A phenylalanine, set on a helix among charged side chains, marked the binding site on the target, a ferritin-like domain-containing protein from Chloroflexota. The starting design was a 77-residue minibinder. Every structure here was predicted, and every verdict on binding was computed from those models rather than measured.

Target sequence: MPSELYEQIVSQRGKLENLMNKLPGFKGYHEKQARRTADRMLREHLASEIERHITRFGRIQNELLDGGKGLKYMSRAREVKSKLQMYHDKVATAAPKYSGMFEEIKITEDTLDRIYAFDEAQLRYILQFDTVMDQLAAAVDSGEGIEEAMDAVYDVAAEAADAFDLRDDEITNIGKMS

Starting binder: MSAELERAFEELRRYYPPEAVREMREAVESFPPGSTSALFVELFRIAFRYSRRARGGREARREALRRLLSAVAAARR

This is the structural model for those sequences.
């Protein structure tokens, strides 16, 4: 059965479409010559969105410090910010590829669907950051559940980074026998 | 469920505990048609949650997961 988190992700379809509008979609991967641009547009879009979430986390951390609880959570907040930065840097500094989908003349529709699904999954993680940052902000305001809310932000960053690695593996393996 | 999906689950059993593979199978079987990316996110979450209890090298586990995602995408066209 789908998890409650899956149901929440699906219900945010309009927000997902707004994020997708900044990308070329399937057409960006059809033409060999355009694929590097489409990949770069995704990575730049992701890096920009991650940077906004890092900035927001910093503001919430400052509110926690101003409220007199920063000392208790300072070490965990530092770990969370480090994980967010690592995810950002992974996306922002990904090396150009000269194999896989960037060298294939033709890509099947099944392969395009997979690439698109990985891209869309990354944008779903961007939406999850909104949710876990809202939850963290609320926890800081109430004084309850702060560590659990920080753990949630950390986990989204870790999952998103792992998913990005799988995307990179998938792109590199296009054109190999299955 | 397709033969490709069944092979992917069998390969995952080499690396992930049985409960992780069971959760992954339940997700694939129960997710409504529509967005493959939402199912990908759920599968990533399951794999992440069980990663500390998984066996084998990180590379082999990633390849097994990649093969599942490939089979899922093919099955849901």
């Amino acid at each position: 059965m789908p998890s409650e988190l899956y149901e929440q992700i699906v219900s945010q379809r309009g927000k997902l479409e707004n994020l997708m509008n900044k990308l070329p979609g399937f057409k960006g991967y059809h033409e060999k010559q355009a694929r590097r641009t489409a990949d770069r547009m995704l990575r730049e879009h992701l890096a920009s969105e991650i940077e906004r979430h890092i900035t927001r986390f910093g503001r919430i951390q400052n509110e926690l410090l101003d409220g007199g609880k920063g000392l208790k959570y300072m070490s965990r907040a530092r770990e969370v910010k480090s994980k967010l930065q690592m995810y950002h840097d992974k996306v922002a500094t990904a090396a150009p590829k000269y194999s896989g989908m960037f060298e294939e003349i033709k890509i099947t529709e099944d392969t395009l669907d997979r690439i698109y699904a990985f891209d869309e999954a990354q944008l779903r993680y961007i939406l999850q950051f909104d949710t876990v940052m809202d939850q963290l902000a609320a926890a800081v305001d109430s004084g309850e559940g702060i560590e659990e809310a920080m753990d949630a932000v950390y986990d989204v960053a870790a999952e998103a980074a792992d998913a990005f690695d799988l995307r990179d593996d998938e792109i590199t393996n296009i054109g190999k026998m299955s | 469920m397709s033969a490709e999906l069944e092979r992917a689950f069998e390969e995952l059993r080499r690396y992930y505990p049985p409960e992780a593979v069971r959760e992954m199978r339940e997700a694939v079987e129960s997710f409504p048609p529509g967005s493959t990316s939402a199912l990908f996110v759920e599968l990533f979450r399951i794999a992440f949650r069980y990663s500390r209890r998984a066996r084998g090298g990180r590379e082999a586990r990633r390849e097994a997961l990649r093969r599942l995602l490939s089979a899922v995408a093919a099955a849901r066209r």

At the outset, the binder's third helix laid Phe40 and Phe44 against that phenylalanine, target Phe118. Its fourth helix added Leu65 and Leu69, along with arginines that paired with target Asp169 and Glu170. Each mutant was made from the current lead, the best design up to that point, and compared with it.

The binder with Glu26Arg + Arg77Gln was predicted to bind about as avidly as the starting design. Position 26 had no stable contact with either side chain. Gln77 gave up the terminal arginine's salt bridge to target Asp110, suggesting that this pairing was worth little. Neither change was kept.

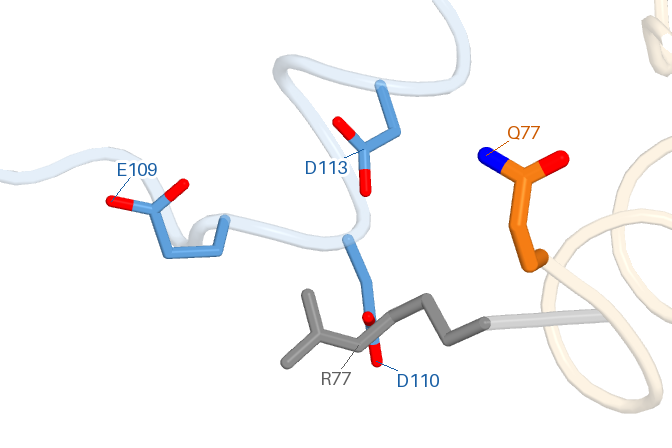
Arg77Gln, with the old side chain in gray, the new one in orange, and target Glu109, Asp110 and Asp113 in blue. In every panel, a dashed line is a polar contact in that particular model; the text counts only contacts that most of the models share.

Phe9Leu + Phe48Arg rendered the binder more potent in the prediction, and this mutant became the current lead. Position 9 stayed out of the interface. On the third helix, Phe48 had rested against target Asp155, Ala158 and Glu159; Arg48 still touched Glu159 and formed a salt bridge with Asp155. A positive charge plausibly suited this acidic patch better, although the two changes were not separated.

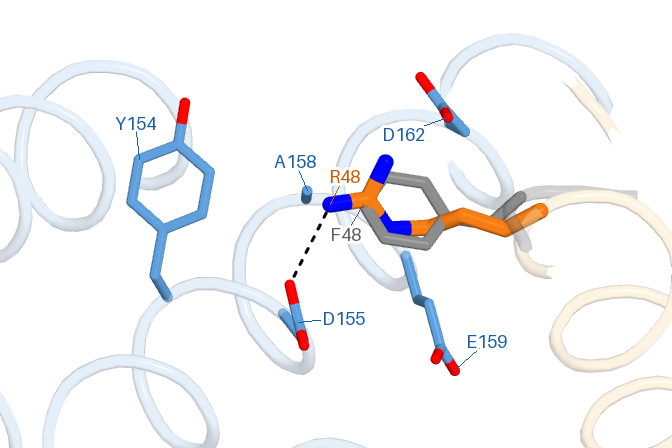
Phe48Arg beside target Asp155, Ala158 and Glu159.

The Gly34Asp variant roughly kept its predicted affinity and was not adopted. The loop glycine had made no lasting contact, whereas aspartate paired with target Arg13. An exposed salt bridge often only just repays the cost of displacing water, which may have been the case here.

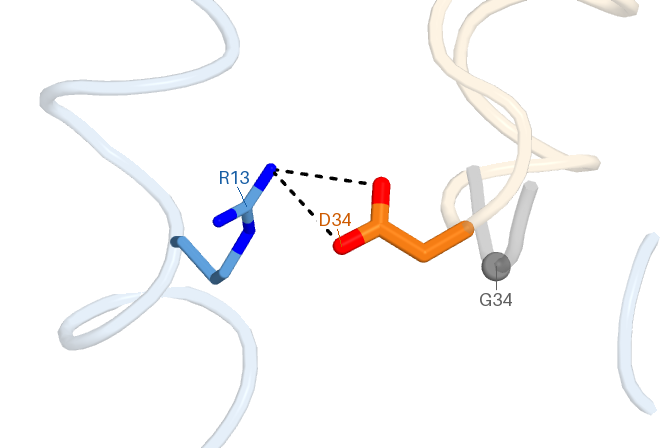
Gly34Asp beside target Arg13.

When Glu42Val + Arg48Ser + Arg62Asp + Leu69Val was introduced, computed binding declined sharply. The mutant could not be placed reliably on the target, so only the old contacts offered clues. Binder Glu42 had touched target Leu5, the two arginines had paired with target Asp155 and Asp169, and Leu69 had met target Phe118. Lost charge pairing and thinner packing were both plausible causes.

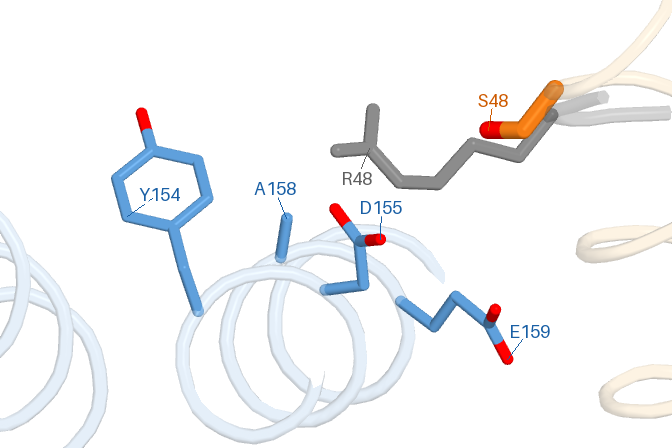
Arg48Ser, laid onto the earlier design's pose, near target Asp155 and Glu159.

Once Arg48Gln was in the sequence, predicted affinity was lower, and the lead retained its arginine. Glutamine still lay against target Glu159 but could not form the salt bridge to Asp155. This single change suggested that the position benefited from positive charge, beyond simply a long polar side chain.

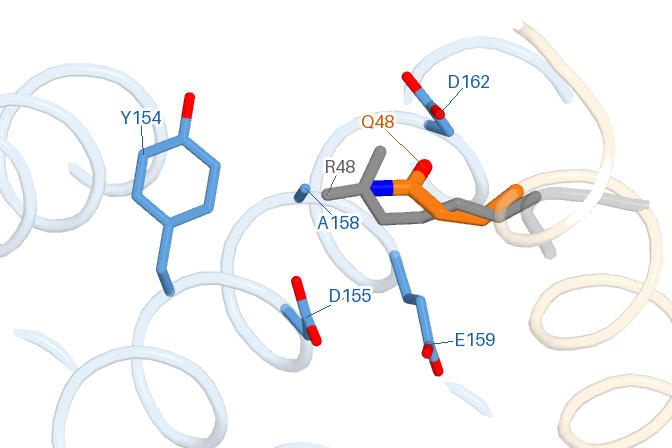
Arg48Gln beside target Asp155, Ala158 and Glu159.

Grafting Ala38Gly + Arg62Gln + Leu65Ile + Ala74Glu onto the current lead greatly loosened its modelled grip, and no dependable binding mode emerged. In the lead, Ala38 had touched target Ile9 and Arg124, Arg62 had paired with target Asp169, and Leu65 had met target Leu166; Ala74 had no regular partner. Glycine can destabilize a helix and glutamine lacks a charge, but the blame could not be apportioned.

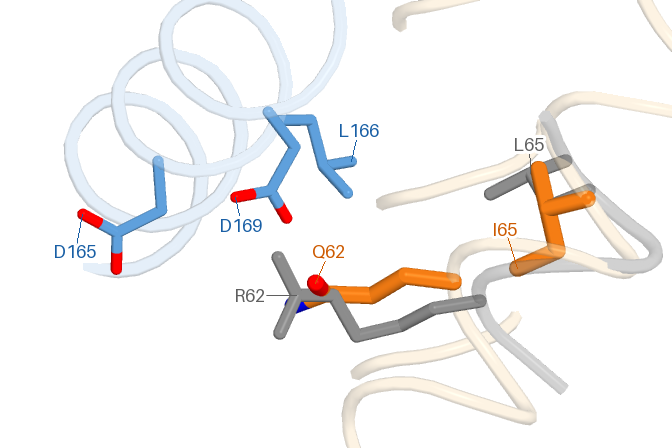
Arg62Gln and Leu65Ile near target Asp165, Leu166 and Asp169.

The binder with Leu65Val was expected to bind far less avidly than the current lead. The shorter valine only grazed target Leu166, and elsewhere binder Phe31 lost target Ile9 while binder Phe44 lost target Phe118. The reach of this fourth-helix side chain apparently helped to seat the wider interface.

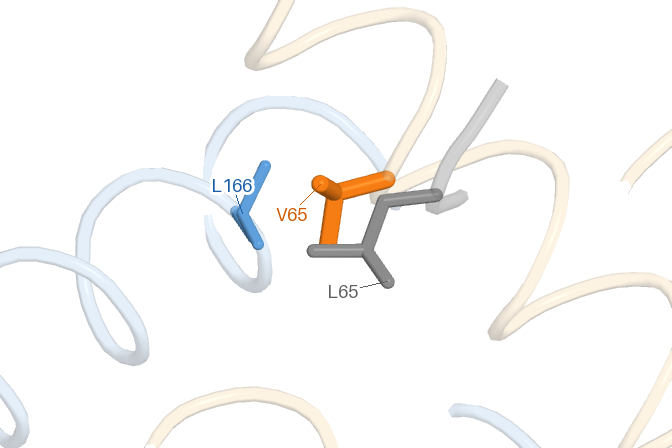
Leu65Val beside target Leu166.

Arg62Tyr made the binder much less potent in the model. Tyrosine hydrogen-bonded to target Asp162 and lay against both it and Leu166, but the salt bridge to target Asp169 was gone. Binder Phe31 also shifted from target Leu5 to Tyr6, and binder Thr36 left target Ala117. The new contacts seemingly could not replace a charge pair on this acidic stretch.

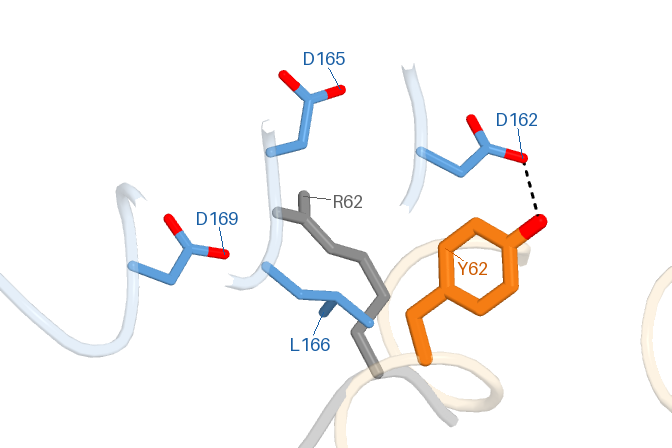
Arg62Tyr among target Asp162, Asp165, Leu166 and Asp169.

The Pro32Ile + Arg45Glu variant lost a great deal of predicted affinity and had no convincing bound structure. Loop residue Pro32 had sat against target Tyr6 and Ile9, while Arg45, on the third helix, had hydrogen-bonded to target Gln128 and touched Glu159. A glutamate there would probably repel target Glu159, though losing the proline could also have contributed.

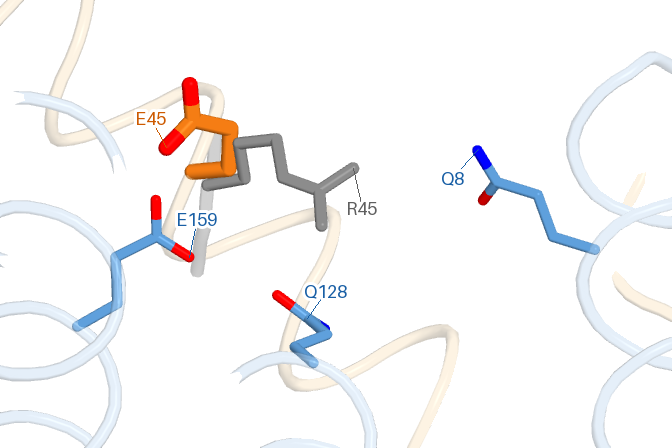
Arg45Glu, laid onto the earlier design's pose, near target Gln8, Gln128 and Glu159.

When Phe40Met + Arg62His + Ser70Glu + Arg77His entered the current lead, predicted binding declined. Met40 preserved the contacts with target Ala117 and Phe118 and added Ala121, while His77 settled against target Asp110. His62, however, touched target Leu166 instead of pairing with Asp169, and Glu70 met target Arg114 while bringing a like charge near Glu170. Elsewhere, binder Arg58 paired with target Asp165 and binder Ala38 left target Arg124. The electrostatic costs may have outweighed the gains.

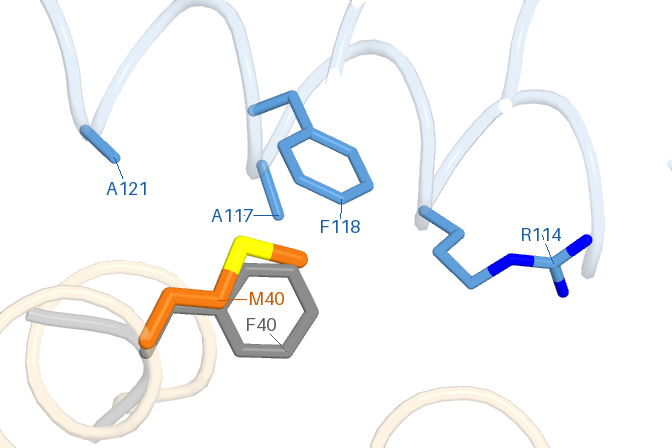
Phe40Met beside target Ala117, Phe118 and Ala121.

With Ala73Val in the sequence, computed affinity was higher, and the mutant took over as the current lead. Near the end of the fourth helix, alanine had touched only target Arg114, whereas valine also reached Asp110 and Asp113. Charged residues have carbon atoms to pack against too, and covering them probably outweighed the lost contact between binder Thr36 and target Ala117.

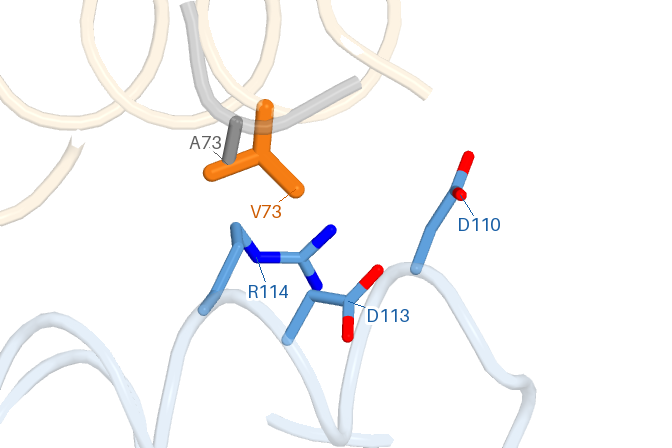
Ala73Val beside target Asp110, Asp113 and Arg114.

Grafting Gly34Asp + Ser35Ala + Leu65Met + Arg66Leu onto that lead improved its predicted grip, and all four changes were carried forward. Two previously idle loop positions engaged: Asp34 paired with target Arg13, and Ala35 touched target Ile9. Met65 maintained the contact with target Leu166, while Leu66 traded a salt bridge to target Glu170 for packing against Phe118 and Leu166. Binder Arg48 slipped off target Ala158. Fuller burial of the hydrophobic patch was a likely explanation, especially as Gly34Asp alone had been neutral, but no single change could be credited.

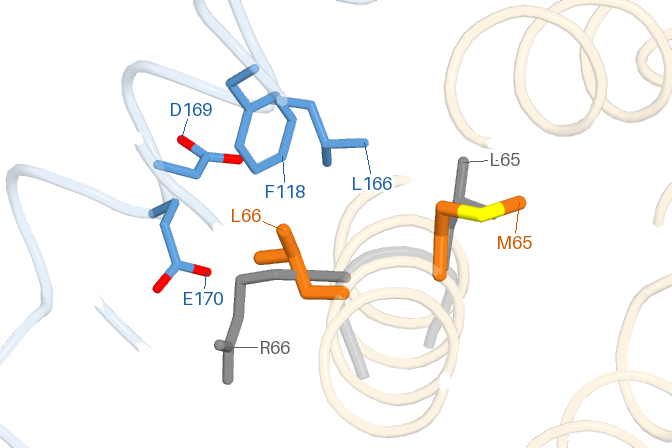
Arg66Leu and Leu65Met near target Phe118, Leu166, Asp169 and Glu170.

The binder with Ser37His + Arg45Tyr + Arg62Ser + Leu69His was predicted to bind far less avidly, and its position on the target became uncertain. The small Ser37 had fitted against target Ala117 and Ala121 while hydrogen-bonding to Glu120 and Arg124, so histidine may have been too bulky. The other changes removed the partners of target Glu159 and Asp169 and put a polar ring where leucine had met target Phe118. Any of these could have mattered.

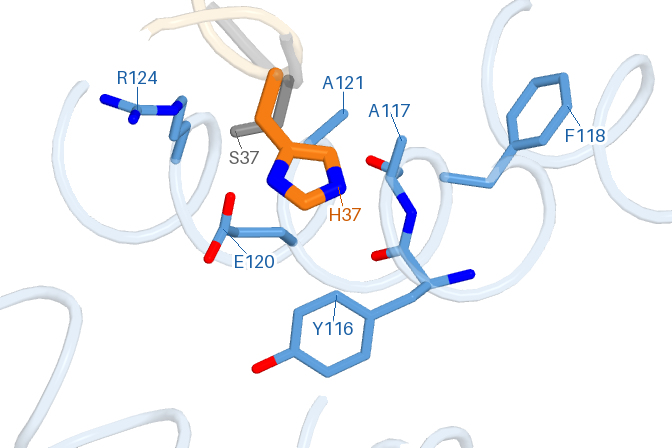
Ser37His, laid onto the earlier design's pose, near target Ala117, Glu120, Ala121 and Arg124.

Ser37Glu + Phe44Arg left the modelled binder much less potent, again without a trustworthy complex. Binder Phe44 had nestled among target Phe118, Tyr125, Ala163 and Leu166, where burying a charge would probably be costly. Glutamate might also have crowded the snug space around binder position 37, and the two effects could not be disentangled.

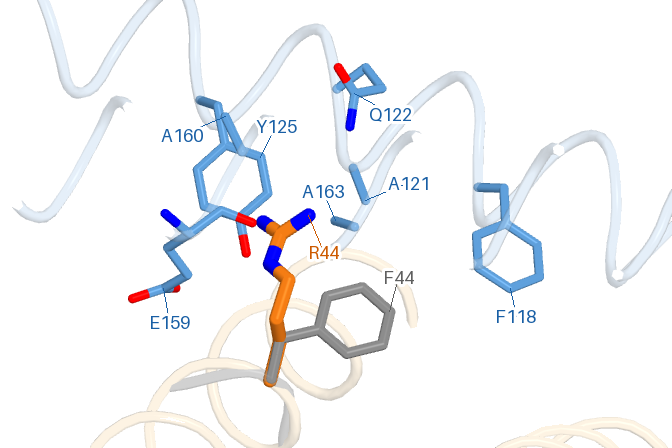
Phe44Arg, laid onto the earlier design's pose, near target Phe118, Tyr125 and Ala163.

The Pro32Leu variant lost predicted affinity and was set aside. Both side chains lay against target Tyr6, so the contacts did not explain the result. Proline's rigidity may have helped to shape the loop.

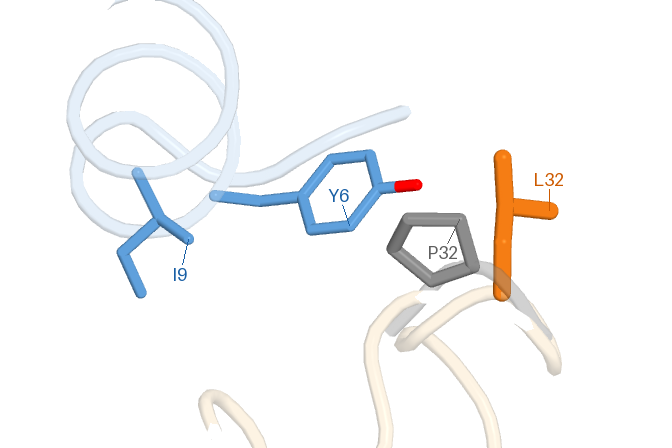
Pro32Leu beside target Tyr6 and Ile9.

The best design overall carried Phe9Leu + Gly34Asp + Ser35Ala + Phe48Arg + Leu65Met + Arg66Leu + Ala73Val. It was predicted to bind far better than the starting design, and its interface was modelled with confidence.

Final binder: MSAELERALEELRRYYPPEAVREMREAVESFPPDATSALFVELFRIARRYSRRARGGREARREAMLRLLSAVVAARR

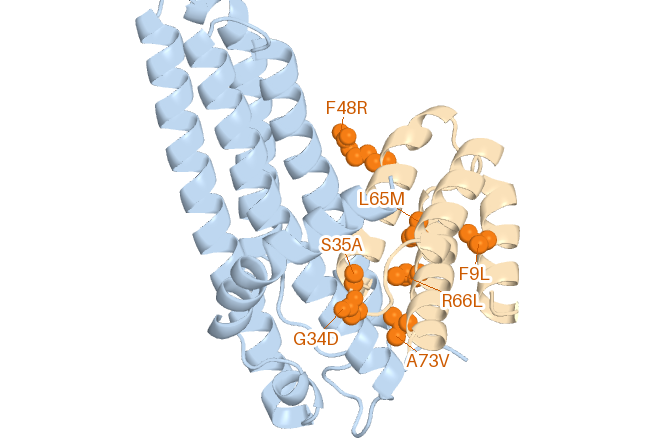
The final complex, with the target in pale blue, the binder in pale orange, and side chains that differ from the start as orange spheres.

Taken together, the predictions favored a hydrophobic center over target Phe118, Tyr125 and Leu166, supplied by binder Phe40, Val41, Phe44, Leu66 and Leu69, with leucine or methionine at position 65. Around it they favored binder arginines at 45, 48 and 62, facing target Glu159, Asp155 and Asp169 respectively. A small hydrogen-bonding serine at binder position 37, proline at 32 and valine at 73 completed the fit. Single changes supported the preferences at 32, 48, 62, 65 and 73, while the rest were inferred from contacts and combined changes. The models argued against shortening residue 65 or removing positive charge opposite the target's acidic helix and, less certainly, against enlarging residue 37 or putting polar groups into the hydrophobic center.